Q: The starting design is a 93-residue minibinder against a DUF4365 domain-containing protein from Bacillota.

Target sequence: MGNIESTIEYIEDTITEQHIKEGISKEYVKAIAYYTGLNIKEYEYDYGIDGTFSGVKVRDGRIVSNGFNLDFQLKASVNVVEEGDAVKYNLEAKNYNDLVDEETGTPRILILYKLPRDKETWINVNKDKTIFNCCAWWCYLRGKEPTNNKEKKTIRIPKNQQFDEKSLKQLMNQVMRGELI

Starting binder: GGDDDDDERRRRRIEISLQLKFALKYLKYKSGLLTLDQMKANAKELADAARAKGMDLAEVLRSASDNDGASPSSNSFVIEQPSPEFIDAVFSN

Structure prediction before any mutation:
């Protein structure tokens, strides 16, 4: 049997790489939110959403909630297939069924964050700037047919639905106007 | 050899994480989501966390490579770092 130190090192290395991949995608989404002037909340437990973008306003010199929210689920992967004018991703069936559900009070999107295969290029930081080497997309699945698949459901996201500050601003405007439910 | 390479990669990943967290605090400040006092408080918390890992955050930020004034690729997102003067001001007193 291996000693305790060997077991701890193996677990730490595996968790560290996965945590780095997930952490980079979470930091990207936070950066987009802040650049858009939005608050962002993360959840301790995965009950079908990973976080929420929240609108703010200024009242008496304080930043306060404006009451408009957009929920999101975030997936980071090196295995995103670009095909023609779309990207394909094999989403867990349970996550797909969470995102199509119409019995929800807050609009929800999926954010898909593509990482390069070479992990040394995932993020570059130098004196002048931080560079995320990525492309991200969003999609809205509410009202689509649930899947009976046991494991995965392939989804297609149009390449022109890039997730960036412009699209997030547009999505939040739609939420505020009652056009995204 | 190989052990030195693994330790260097682990240290570099920790440095990148600290640099990224600082860049996000700065972005919140620039966007008006933090006041200057809040920015200084957040920087102090991050500096304390860095010190617990044996690192001086101000030194990590100042020693970041300035080679490559690299052009971002078409598939990238960029956060500009604050000026050295701002970094000095945030960590003063």
């Amino acid at each position: 049997m291996g000693n305790i130190e060997s077991t701890i090192e193996y677990i730490e290395d595996t968790i560290t790489e996965q945590h780095i991949k997930e952490g980079i995608s979470k930091e990207y989404v936070k950066a987009i939110a802040y650049y858009t002037g939005l608050n962002i909340k993360e959840y301790e437990y995965d009950y079908g959403i990973d976080g929420t973008f929240s609108g703010v306003k200024v009242r008496d010199g304080r930043i306060v909630s404006n009451g408009f929210n957009l929920d999101f689920q975030l997936k980071a992967s090196v295995n995103v297939v670009e095909e023609g004018d779309a990207v394909k991703y094999n989403l867990e069936a349970k996550n797909y069924n969470d995102l199509v559900d119409e019995e929800t009070g807050t609009p929800r999107i999926l954010i898909l964050y593509k990482l390069p295969r070479d992990k040394e290029t995932w993020i570059n930081v130098n004196k002048d700037k931080t560079i995320f080497n990525c492309c991200a997309w969003w999609c809205y699945l509410r009202g689509k047919e649930p899947t009976n698949n046991k494991e995965k459901k392939t989804i297609r996201i149009p390449k022109n639905q890039q997730f960036d500050e412009k699209s997030l601003k547009q999505l939040m405007n739609q939420v505020m106007r009652g056009e995204l439910i | 050899g190989g052990d030195d390479d693994d330790d260097e990669r682990r240290r570099r990943r920790i440095e990148i994480s600290l640099q990224l967290k600082f860049a996000l605090k700065y972005l919140k400040y620039k966007s008006g989501l933090l006041t200057l006092d809040q920015m200084k408080a957040n920087a102090k918390e991050l500096a304390d966390a860095a010190r617990a890992k044996g690192m001086d955050l101000a030194e990590v930020l100042r020693s970041a490579s300035d080679n490559d004034g690299a052009s971002p690729s078409s598939n990238s997102f960029v956060i500009e770092q604050p000026s050295p003067e701002f970094i000095d001001a945030v960590f003063s007193n």

How does it sit on the target?

A: The binder's first helix lays Leu20, Leu24 and Leu27 along a target helix bearing Glu27, Ala31, Tyr34 and Tyr35. A short binder strand pairs with the backbone of target Thr130 and Phe132, setting binder Phe77 among hydrophobic side chains. These structures and all the outcomes that follow are model predictions, untested by experiment.

Q: Call the best design so far the template. What happens with the swap L33T?

A: It is expected to reduce affinity sharply. Binder Leu33, in the loop after the first helix, rests against target Tyr34, and with threonine the binder has no reliable placement. A shorter, more polar side chain probably covers that ring poorly. Leucine stays.

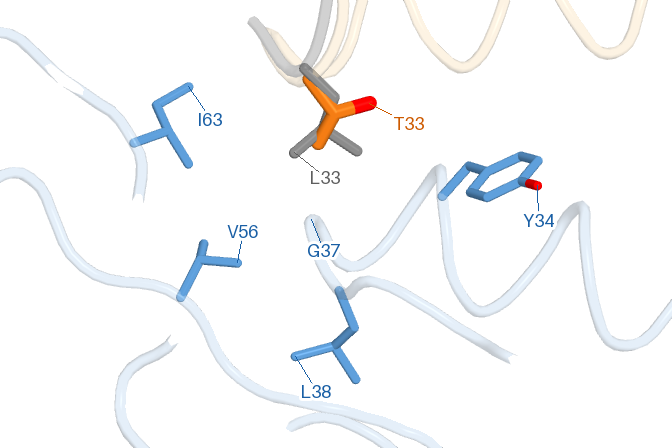
L33T is shown with the old side chain in gray, the new one in orange, and target residues including Tyr34, Gly37 and Ile63 in blue. Each close-up shows one of several predicted models, with close polar atoms joined by dashes; the discussion ignores those that don't recur across predictions.

Q: What about I79V, in the binder's strand?

A: Predicted binding is essentially unchanged. Valine keeps the backbone hydrogen bond with target Thr130 but loses isoleucine's contact with target Phe132, so that extra carbon seems dispensable here. The template keeps isoleucine.

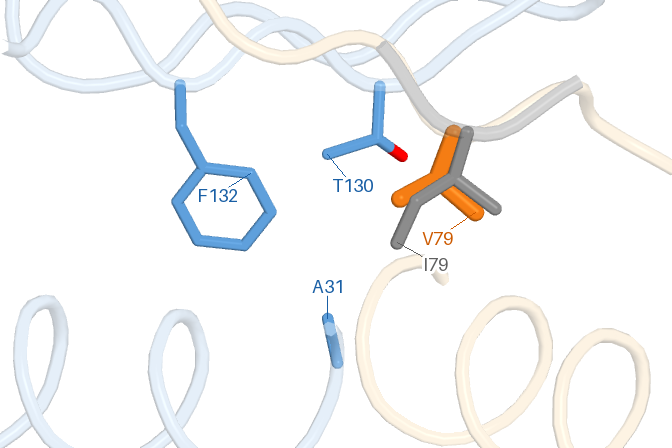
I79V is shown beside target Ala31, Thr130 and Phe132.

Q: How does L24W with N75H fare?

A: The pair is computed to be highly unfavorable. Binder Leu24 normally touches target Glu27 and Ala31, while binder Asn75 bonds to the backbone of target Cys134 and lies against Cys135. The candidate has no dependable bound arrangement, and either larger side chain could be responsible. Neither is kept.

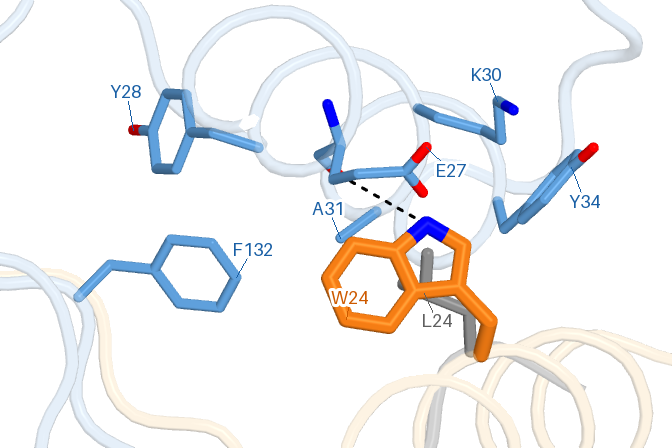
L24W is shown among target residues including Glu27, Ala31 and Tyr34.

Q: And R13F together with S65A?

A: Predicted binding stays about the same. Binder Arg13, on the first helix, only grazes target Thr16, and phenylalanine finds no lasting partner. On the third helix, binder Ala65 keeps serine's hydrogen bond with target Lys127, which uses only backbone atoms. The template stands.

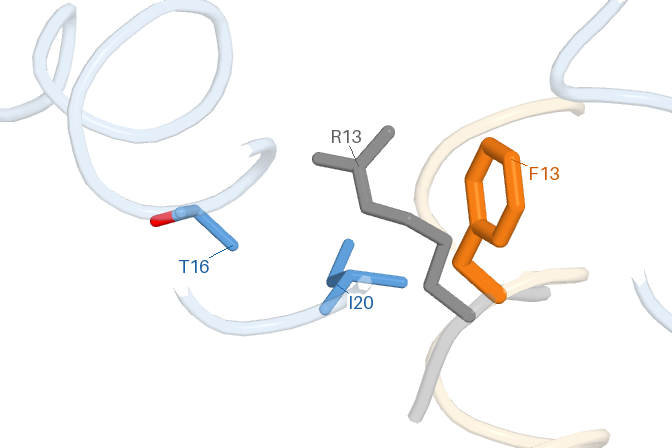
R13F is shown near target Thr16 and Ile20.

Q: What if L24W is paired with F77V?

A: This is predicted to impair binding severely. Binder Phe77 nestles among target Tyr28, Ala31, Ile32 and Phe132, a space valine would probably underfill. But the candidate cannot be placed with confidence, and Leu24 changes too, so the blame cannot be divided. Both swaps are dropped.

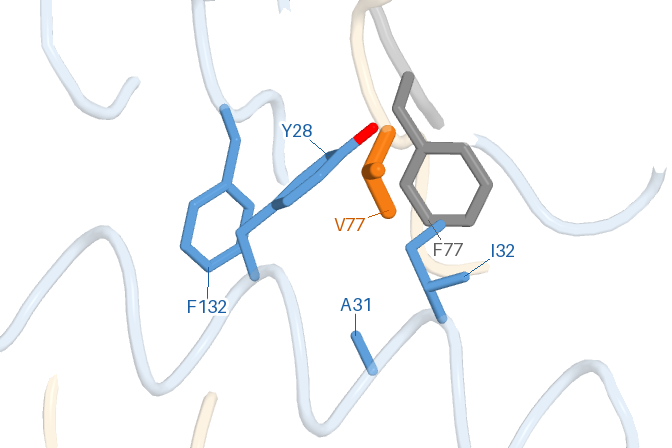
F77V is shown with target Tyr28, Ala31, Ile32 and Phe132.

Q: What does L24Y do alone?

A: Predicted binding is greatly reduced. Leucine's fit against target Glu27 and Ala31 gives way to an uncertain complex. This isolates binder position 24 as sensitive, perhaps because a flat, rigid ring suits that helix surface less well than leucine does. Leu24 remains.

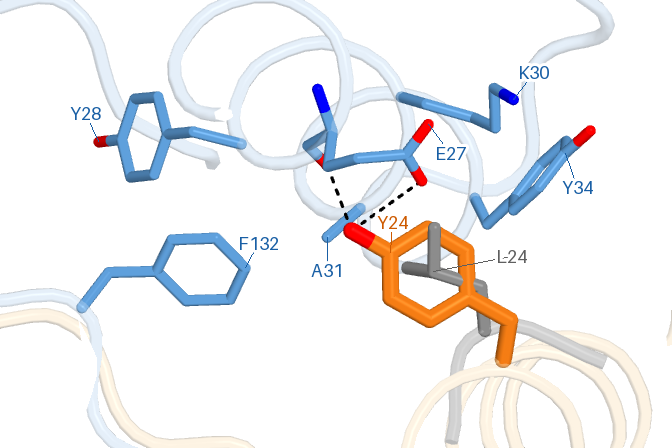
L24Y is shown facing target residues including Glu27, Lys30 and Ala31.

Q: How about L27I and L33I?

A: The candidate badly underperforms in silico. Binder Leu27 meets target Ala31, Tyr34 and Tyr35, and binder Leu33 shares Tyr34, but no trustworthy pose emerges with the isoleucines. Isoleucine is leucine's size but branches nearer the backbone, so shape probably matters at one or both sites. The leucines stay.

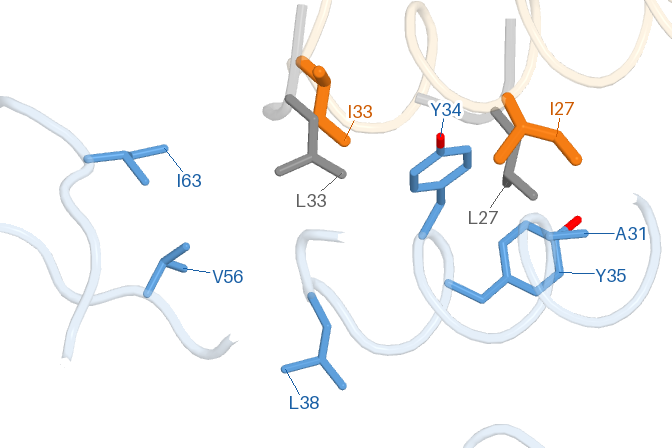
L27I and L33I are shown with target residues including Ala31, Tyr34 and Tyr35.

Q: What comes of R13W?

A: It is expected to enhance affinity. Where arginine skimmed target Thr16, binder Trp13 lies against target Ile20, and binder Leu24 gains contact with target Lys30 and Tyr34. Tryptophan's larger ring system may reach hydrophobic surface that phenylalanine missed. This candidate becomes the template.

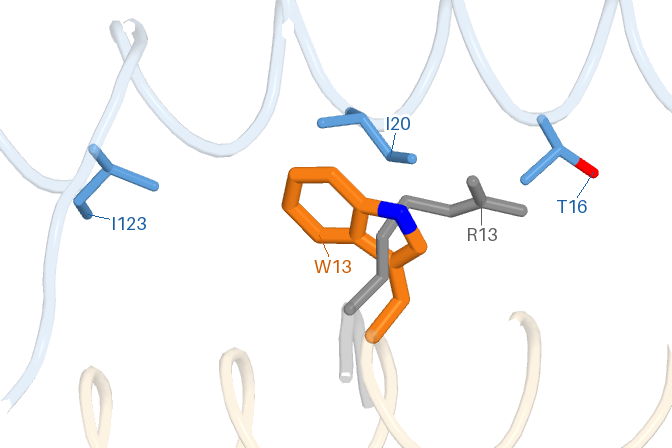
R13W is shown beside target Thr16, Ile20 and Ile123.

Q: On that template, what do K28E and I79T do?

A: Together they are computed to be very unfavorable. Binder Lys28 leans on target Tyr34 and binder Ile79 on target Phe132, whereas the candidate has no convincing docked position. Either the charge reversal or the new hydroxyl in hydrophobic surroundings could be costly. Neither carries forward.

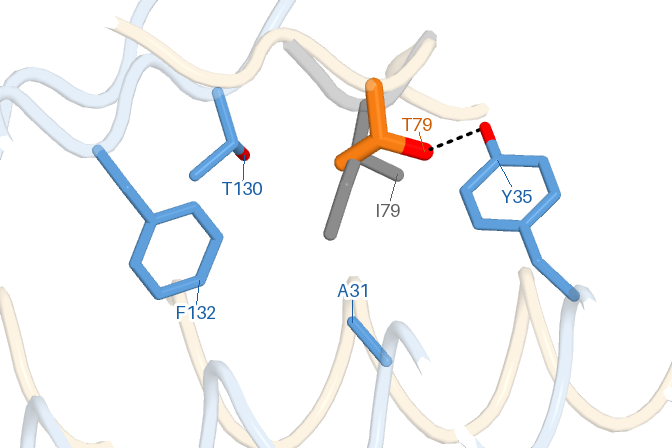
I79T is shown near target Ala31, Tyr35, Thr130 and Phe132.

Q: And W13Y with Q81F?

A: Predicted binding is reduced. Binder Tyr13 still touches target Ile20 and adds Ile15. In the loop after the strand, binder Phe81 keeps the backbone bond with target Asp128, but its ring cannot make glutamine's hydrogen bonds to target Asn126 and Thr130. Binder Ser65 also loses its bond to target Lys127, and binder Ile79 its contact with target Phe132. The missing polar bonds are a plausible cause, though neither swap is isolated. The template holds.

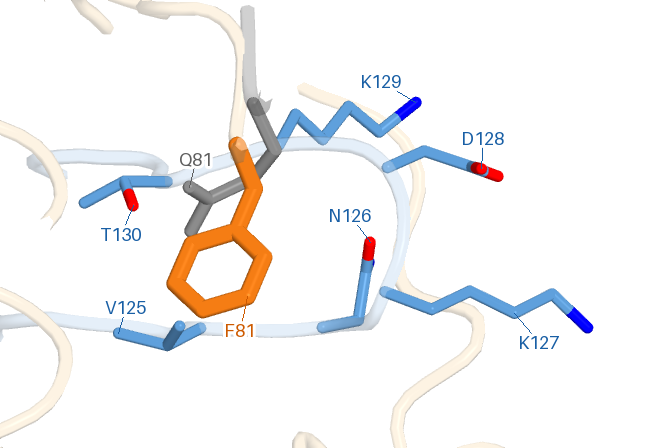
Q81F is shown along target Val125 through Thr130.

Q: What about F77Y plus I79R?

A: They are expected to reduce affinity greatly. Binder Phe77 and Ile79 both contact target Phe132, and after the swaps the binding geometry is unresolved. Burying a hydroxyl or a charge without a partner is generally costly, which may apply to either site. Both are discarded.

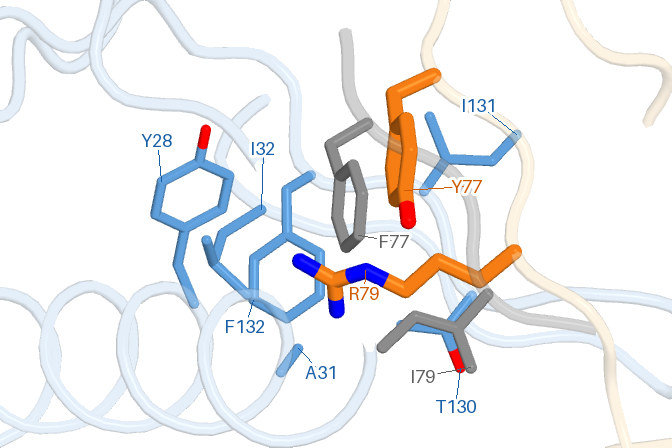
F77Y and I79R are laid onto the earlier design's pose, near target residues including Tyr28, Ile32 and Phe132.

Q: How does L24W do alongside Q81N?

A: This candidate underperforms the template in silico. Here binder Trp24 is accommodated, keeping leucine's neighbors, hydrogen-bonding to target Glu27 and reaching target Phe132. Binder Asn81 preserves glutamine's hydrogen bonds but no longer rests on target Lys127. Meanwhile binder Leu20 and Ile79 both lose target Phe132, so the tryptophan may gain contacts at their expense. Neither swap is adopted.

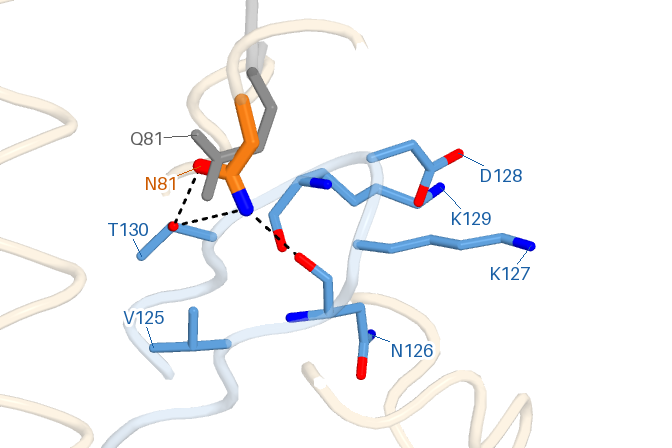
Q81N is shown beside target Val125 through Thr130.

Q: What happens with L24H?

A: It is predicted to impair binding heavily. The template's Leu24 spans target Glu27, Lys30, Ala31 and Tyr34, while histidine leaves the binder's position in doubt. Even a small ring fares poorly, suggesting that leucine's shape and nonpolar character matter beyond size alone. It is retained.

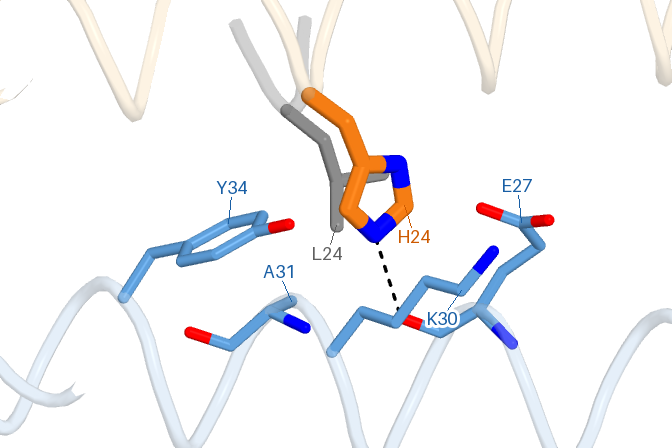
L24H is shown with target Glu27, Lys30, Ala31 and Tyr34.

Q: And S76L, in the strand?

A: The swap is computed to be unfavorable. Binder Ser76 only brushes the target, whereas leucine settles against target Ile131 and Asn133. Elsewhere, binder Ile16 gains target Ile123 and binder Leu24 loses target Tyr34. These mixed changes do not clearly explain the result. The swap is not kept.

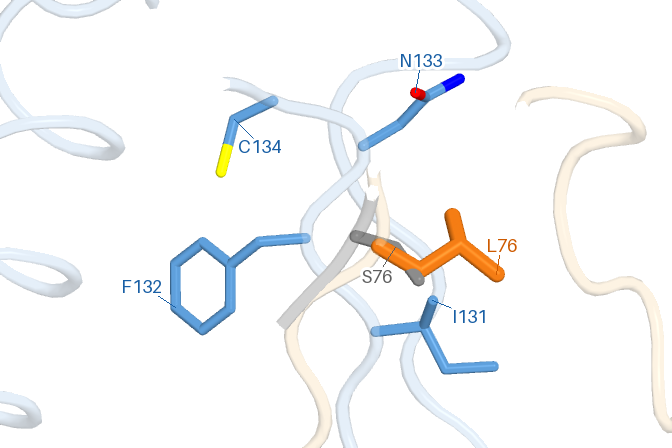
S76L is shown next to target Ile131, Phe132, Asn133 and Cys134.

Q: What do L33F and P72W give?

A: Predicted binding is reduced. In this template binder Leu33 touches target Tyr34 and Gly37. Phenylalanine trades Tyr34 for target Ile63, and binder Ser31 loses its hydrogen bond to that tyrosine's backbone. In another binder loop, Trp72 adds target Lys129 to proline's contact with Ile131. Loosening around Tyr34 may be the cost, but so may losing a rigid proline. Both swaps are left behind.

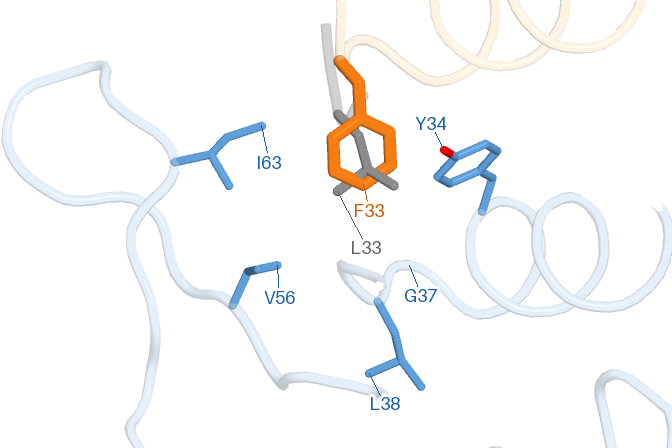
L33F is shown among target residues including Tyr34, Gly37 and Ile63.

Q: How about S31K with S76Y?

A: This candidate outperforms the template in silico and replaces it. At the end of the first helix, binder Lys31 gives up serine's bond to target Tyr34 and lies against target Tyr35, while binder Tyr76 turns a glancing contact into packing with target Ile131. Binder Trp13 also reaches target Trp122, and binder Asn67 gains a hydrogen bond to target Asn126 as binder Gln81 loses one. Lysine's long chain and tyrosine's ring may both cover nonpolar surface, but neither can be credited alone.

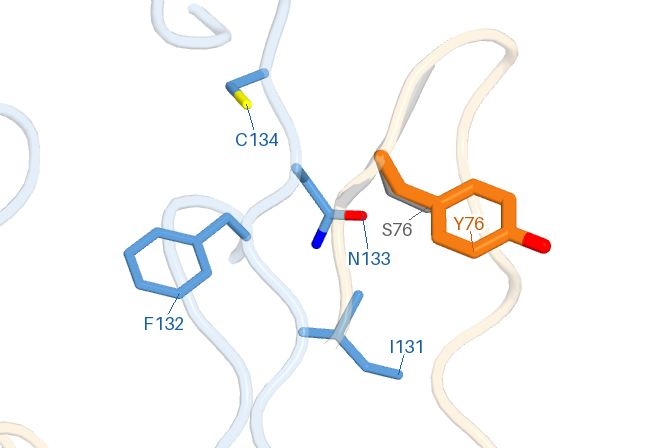
S76Y is shown beside target Ile131, Phe132, Asn133 and Cys134.

Q: What about S17F with V78A?

A: The pair is expected to enhance affinity greatly, and both are kept. Binder Ser17, on the first helix, has no stable partner, but phenylalanine covers target Ile20, Gly23 and Ile24, where glycine's lack of a side chain probably leaves room for a ring. In the strand, binder Ala78 keeps valine's contact with target Lys129 and gives up Ile131. Binder Asp66 loses its salt bridge to target Lys127, binder Asn67 loses its bond to target Asn126, and binder Lys21 nears the similarly charged target Lys30. The new hydrophobic patch plausibly outweighs these costs, though the swaps are not separated.

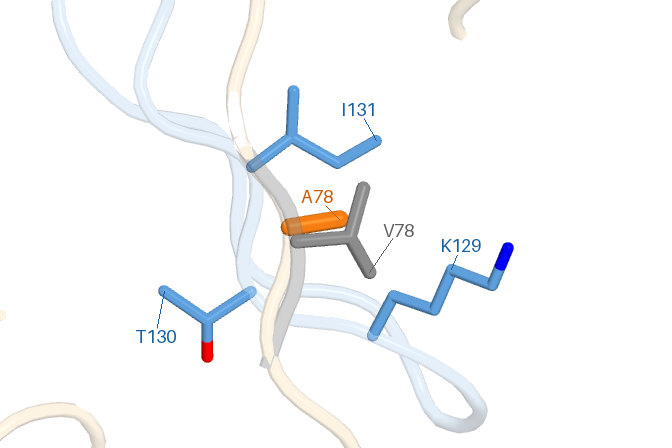
V78A is shown with target Lys129, Thr130 and Ile131.

Q: Which design is best overall?

A: The one carrying R13W, S17F, S31K, S76Y and V78A. Its predicted binding is greatly improved over the start, and its interface is modelled with confidence.

Final binder: GGDDDDDERRRRWIEIFLQLKFALKYLKYKKGLLTLDQMKANAKELADAARAKGMDLAEVLRSASDNDGASPSSNYFAIEQPSPEFIDAVFSN

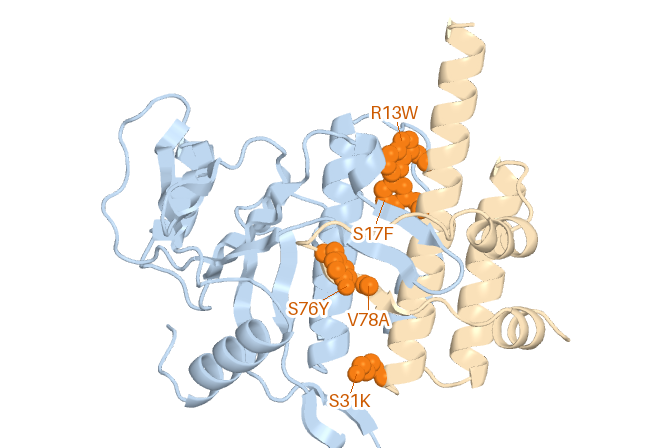
The whole final complex is shown with the target in pale blue, the binder in pale orange, and side chains that differ from the start as orange spheres.

Q: So what does this target want from a binder?

A: The predictions favor a hydrophobic helix face beside a strand that pairs with the target's backbone. On the binder's helix, they favor tryptophan at 13 and, with less direct evidence, phenylalanine at 17, both around target Ile20. Leucine is preferred at binder positions 24 and 33, and probably 27, around target Ala31 and Tyr34.

Along the binder's strand, they support keeping Phe77 in its hydrophobic pocket and isoleucine or valine at 79, followed by a hydrogen-bonding glutamine at 81. Binder Lys31, Tyr76 and Ala78 are supported only as members of pairs.

They disfavor rings at binder position 24, threonine at 33 and leucine at 76, and, from paired swaps only, shrinking Phe77 or adding polarity at 77 and 79. Extra contacts alone are not enough: the predictions favor covering new target surface while the existing hydrophobic contacts stay in place.